# Substitutions in a nanobody against a transposase DDE domain

The target, a Bacillaceae IS204/IS1001/IS1096/IS1165 transposase DDE domain protein: MPRVIAIDEFKGDADGKRFQLNVVDVENRRIIDILPDRKVETMEEYLKSCDTGKVEIVVMDLSRSFKQAIRKALGNPLIIADRFHFMRQVYWAFDEVRREVQKGLPKKDRIRMKRSKKLLWKSWIACSDNQKKKIQQLLEIDTRLKEAYDLKHALDMWFKESDEYSVAAGLEACLKKLKASTLDGFHRVAGTFKRWRQEILQSFMYPYNNGYIEGVNNTIKVLKRLSYGIKNFERMRKKILWQQEVKLVLK

The starting nanobody: QVQLQESGGGLVQAGGSLRLSCAASRSTSRIINANWYRQPPGMQRELVATISFYGYTEYADSVKGRFTISRDRARNTVYLQMNSLKPEDTGVYYCNAHVRQRDRRSLGKYWGQGTQVTVSS

The site includes the target's helical Gln198, Leu201 and Met205, loop residues Glu56, Glu164 and Tyr206, and strand residue Leu78. Numbering is sequential along each chain, not an antibody scheme. All structures and binding effects are a model's predictions, not measurements. Substitutions are always in the nanobody, and "the parent" is the best design so far.

## Candidate 1: T50Q, Y54K

In CDR2, Thr50 hydrogen-bonds to target Asn76. Tyr54 bonds to the target's Glu164 backbone and lies against Val167, Ala168, Leu201 and Met205. Predicted affinity falls sharply, and the model cannot place the nanobody reliably. Lysine probably suits that greasy patch poorly, though Gln50 may contribute.

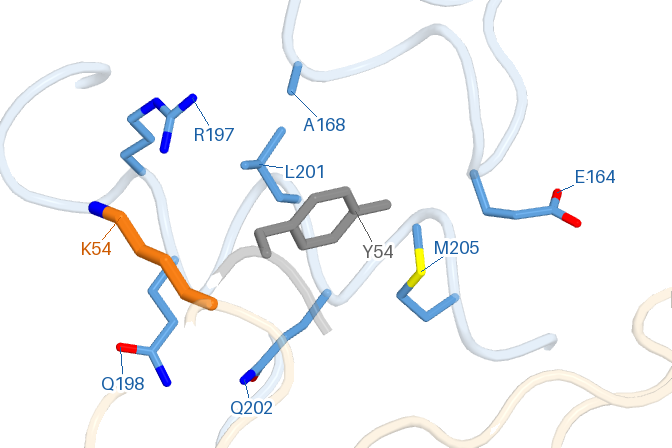
Y54K near target Glu164, Leu201 and Met205, with the old side chain gray, the new one orange and the target blue. Each close-up shows one of several predicted models, with close polar atoms joined by dashes; some don't hold up in repeat predictions, and the text doesn't count them.

## Candidate 2: R100H

CDR3's Arg100 forms a salt bridge with target Glu164 and bonds to the Met205 backbone. The candidate is predicted to bind more weakly, with no dependable docking position. Histidine, shorter and mostly neutral, presumably cannot replace those interactions.

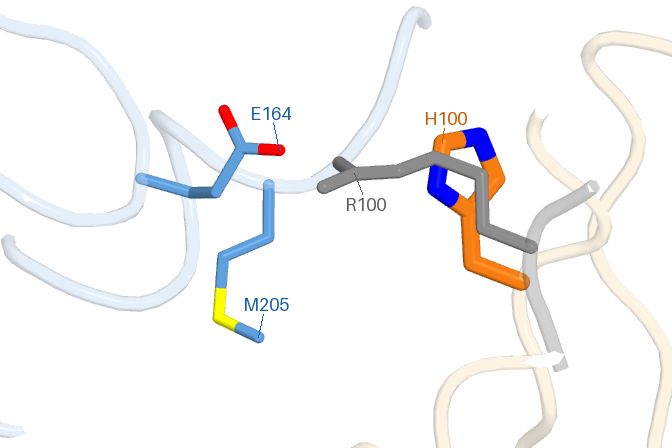
R100H with target Glu164 and Met205.

## Candidate 3: N33H, T50L, Y54I

CDR1's Asn33 touches target Leu78 and bonds to Gln202; Thr50 and Tyr54 again change. This comes out far behind in the prediction, its placement uncertain. Leucine and isoleucine lack the old hydrogen-bonding hydroxyls, but no substitution can be singled out.

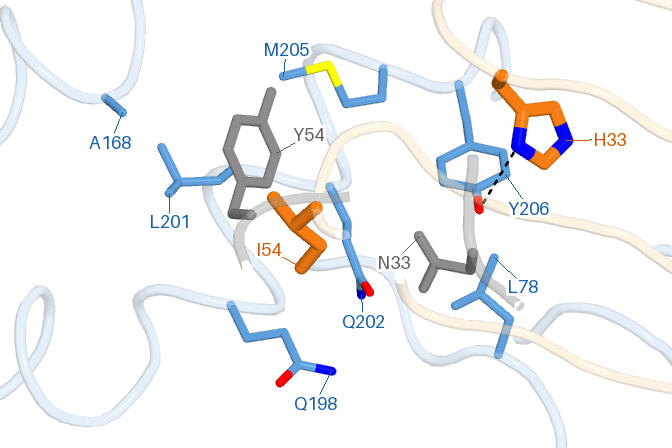
Y54I and N33H near target Leu78, Leu201, Gln202 and Met205.

## Candidate 4: G108Y

CDR3's Gly108 has no lasting contact with the target. Predicted affinity rises greatly, making this the parent. Tyr108 rests against target Arg3, and the nanobody's Asn33 now touches target Tyr206. The ring likely offers arginine a broad surface, and replacing glycine may also stiffen the loop.

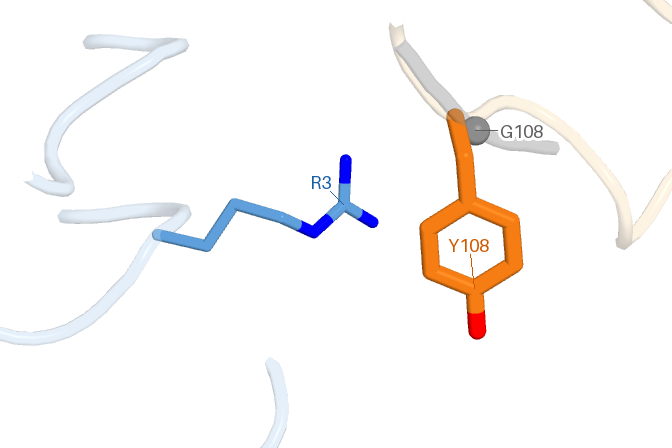
G108Y with target Arg3.

## Candidate 5: Y54Q, Y56F

Tyr54 covers the hydrophobic patch, while its CDR2 neighbor Tyr56 leans on target Gln198. The pair is predicted to destabilize the complex severely. Phe56 keeps its contact, but Gln54 retains only target Leu201 and Met205, and the nanobody's Ser52 loses its bond to Gln198. Reduced coverage of the patch is a plausible cause.

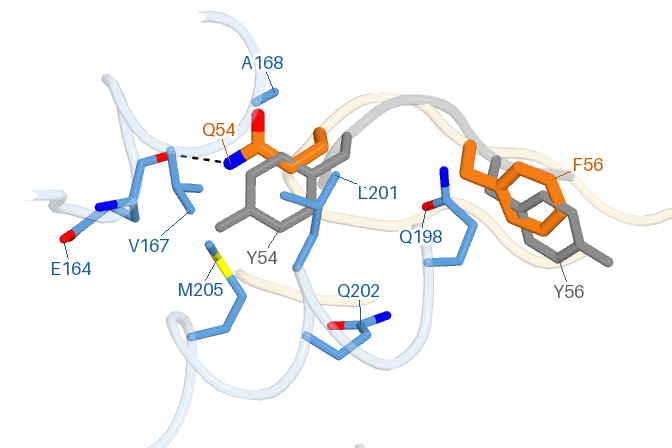
Y54Q and Y56F near target Glu164, Gln198, Leu201 and Met205.

## Candidate 6: T28N, Y56E, K109R

CDR1's Thr28 makes no persistent contact, Tyr56 meets target Gln198, and CDR3's Lys109 lies against target Glu56. The trio is predicted to bind much more weakly. Glu56 of the nanobody pairs with target Arg197, and Arg109 bonds to the target's Val55 and Asn76 backbones. However, the nanobody's Asn33 loses its bonds to Gln202 and Tyr206, which may outweigh those gains.

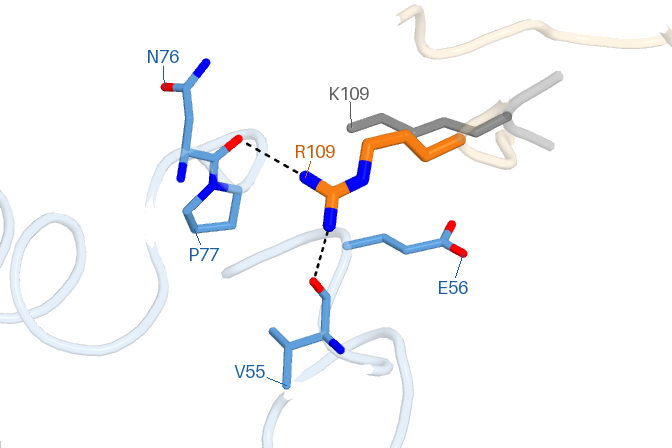
K109R with target Val55, Glu56, Asn76 and Pro77.

## Candidate 7: Y56D, L107V, K109M

Tyr56 and Lys109 change again, alongside CDR3's Leu107, which touches target Tyr206 and bonds through its backbone to Arg3. This comes out ahead in the prediction and becomes the parent. Asp56 stays against target Gln198. Val107 and Met109 add backbone hydrogen bonds to target Tyr208 and Glu56, respectively. CDR3 may sit more snugly, although credit cannot be divided.

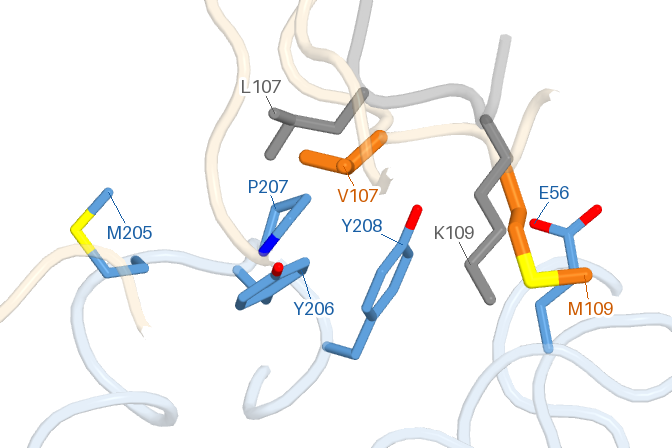
L107V and K109M near target Glu56, Tyr206 and Tyr208.

## Candidate 8: S52G, S106N

CDR2's Ser52 now rests on target Gln198, while CDR3's Ser106 grazes Arg3, Glu27, Pro207 and Tyr208. Predicted affinity drops steeply. Gly52's backbone bonds to Gln198 and Asn106 bonds to Tyr208, but the nanobody's Asn33 again loses its hydrogen bonds. The new bonds may come at the expense of fit elsewhere.

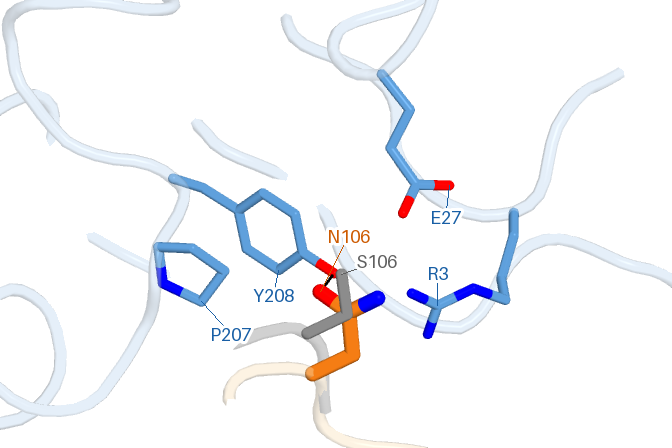
S106N with target Arg3, Glu27, Pro207 and Tyr208.

## Candidate 9: R105Q, Y108L

In CDR3, Arg105 lies against target Pro207, and Tyr108 against Arg3. Replacing both is predicted to be very harmful. Gln105 and Leu108 only brush those partners, and Met109's backbone bond to target Glu56 disappears. Leucine probably lacks the flat face that suits Arg3, though Gln105 may also matter.

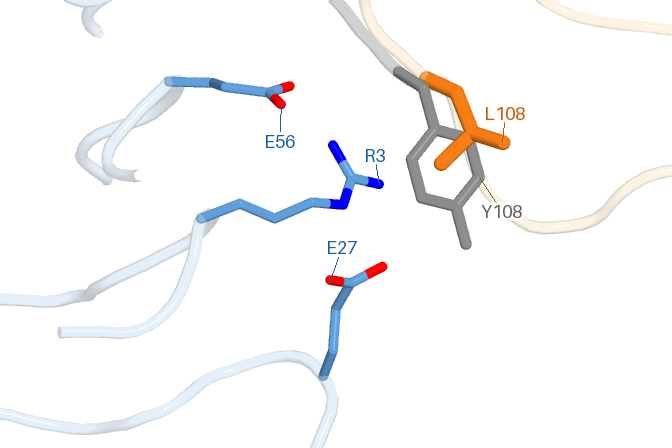
Y108L with target Arg3, Glu27 and Glu56.

## Candidate 10: R105Y

Here only Arg105, the partner of target Pro207, changes. The candidate is predicted to bind more weakly. Tyr105 hardly reaches the proline, suggesting that arginine's long, flexible chain fits here better than a rigid ring.

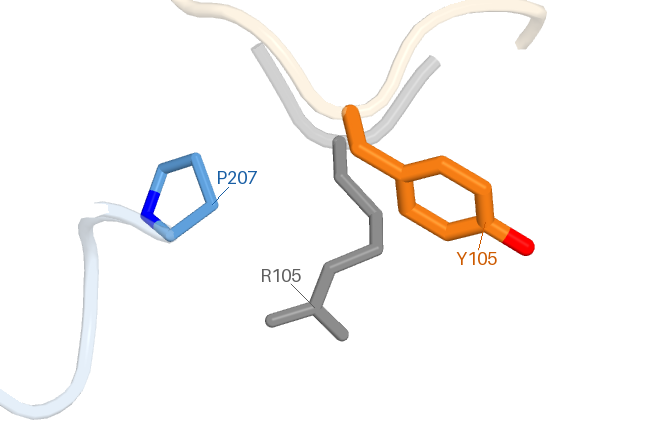
R105Y with target Pro207.

## Candidate 11: Y54T, E58D, M109H

Tyr54 covers its patch, CDR2's Glu58 forms a salt bridge with target Arg71, and Met109 engages target Glu56. The combination is predicted to destabilize the complex greatly. Thr54 keeps only target Ala168 and Leu201, Asp58 loses the bridge, and His109 scarcely meets its partner. Shorter side chains seem unable to span these gaps.

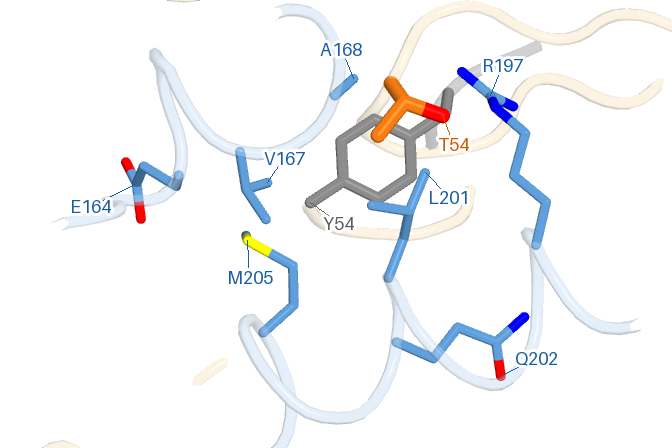
Y54T near target Glu164, Ala168, Leu201 and Met205.

## Candidate 12: H98W, V107K

CDR3's His98 touches target Glu56, Leu78 and Tyr206. Val107 also touches Tyr206, with backbone bonds to Arg3 and Tyr208. Predicted affinity falls a long way. Trp98 adds target Ile57, while Lys107 pairs with target Glu164 and gives up those backbone bonds. CDR1's Arg30 loses its own bridge to Glu164, so lysine may be competing for that partner; tryptophan's role is unclear.

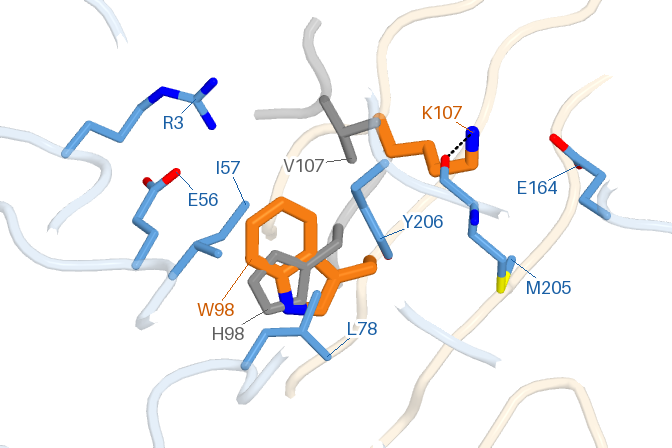
V107K and H98W near target Leu78, Glu164, Met205 and Tyr206.

## Candidate 13: R100Y, S106T

Arg100 holds target Glu164 and Met205, while Ser106 makes only glancing contacts. This finishes far behind in the prediction. Thr106 bonds to target Arg3, but Tyr100 loses the salt bridge and merely skims Met205. As with histidine, the missing charge and reach probably matter, though Thr106 could add to the loss.

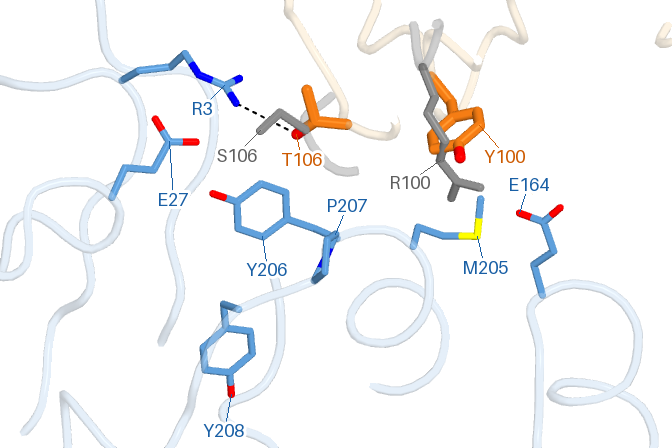
S106T and R100Y near target Arg3, Glu164 and Met205.

## Candidate 14: H98Y, D103G

His98 sits against target Glu56, Leu78 and Tyr206, while CDR3's Asp103 has no regular partner. The pair is predicted to bind more tightly and is kept. Tyr98 retains those contacts, adds target Ile57, and bonds to the Glu56 and Leu78 backbones. A ring with a hydroxyl plausibly suits this partly polar spot. Gly103 makes no steady contact but could alter the loop's shape.

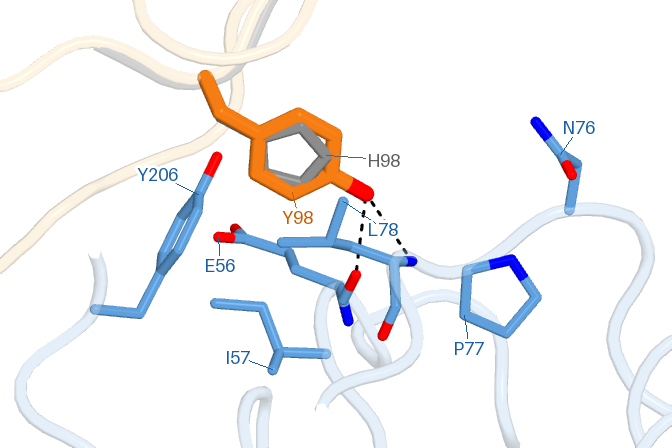
H98Y with target Glu56, Ile57, Leu78 and Tyr206.

## What the predictions favor

Candidate 14 is best overall, carrying Y56D, H98Y, D103G, L107V, G108Y and K109M: QVQLQESGGGLVQAGGSLRLSCAASRSTSRIINANWYRQPPGMQRELVATISFYGDTEYADSVKGRFTISRDRARNTVYLQMNSLKPEDTGVYYCNAYVRQRGRRSVYMYWGQGTQVTVSS

It is predicted to bind far more tightly than the start, with a confidently modelled interface where Asp56 also pairs with target Arg197.

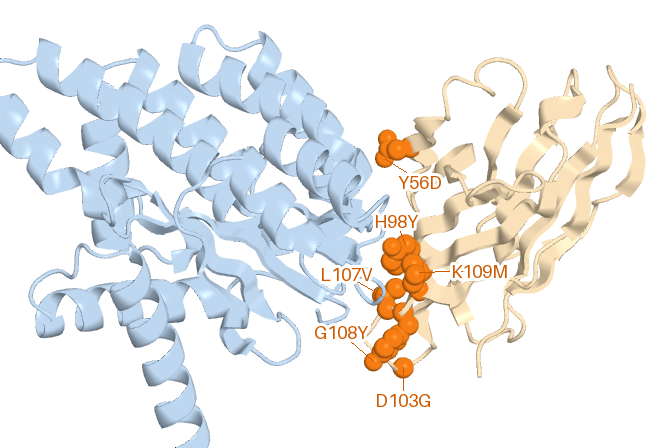
The final complex, target pale blue and nanobody pale orange, with side chains that differ from the start as orange spheres.

The predictions favor tyrosine at nanobody position 108, against target Arg3, and arginine at 100 and 105, against Glu164 and Pro207. Single substitutions support those choices.

With less direct evidence, they favor tyrosine at 54 on the Leu201 patch and at 98 beside Leu78, and acids at 56 and 58 facing Arg197 and Arg71. Val107 and Met109 supply nonpolar packing and backbone bonds, while Asn33 bonds to target Gln202 and Tyr206.

Avoid shrinking Tyr54 or putting rings at 100 or 105. Be wary, too, of new polar contacts that displace existing ones: several candidates gain a hydrogen bond or salt bridge yet lose predicted affinity.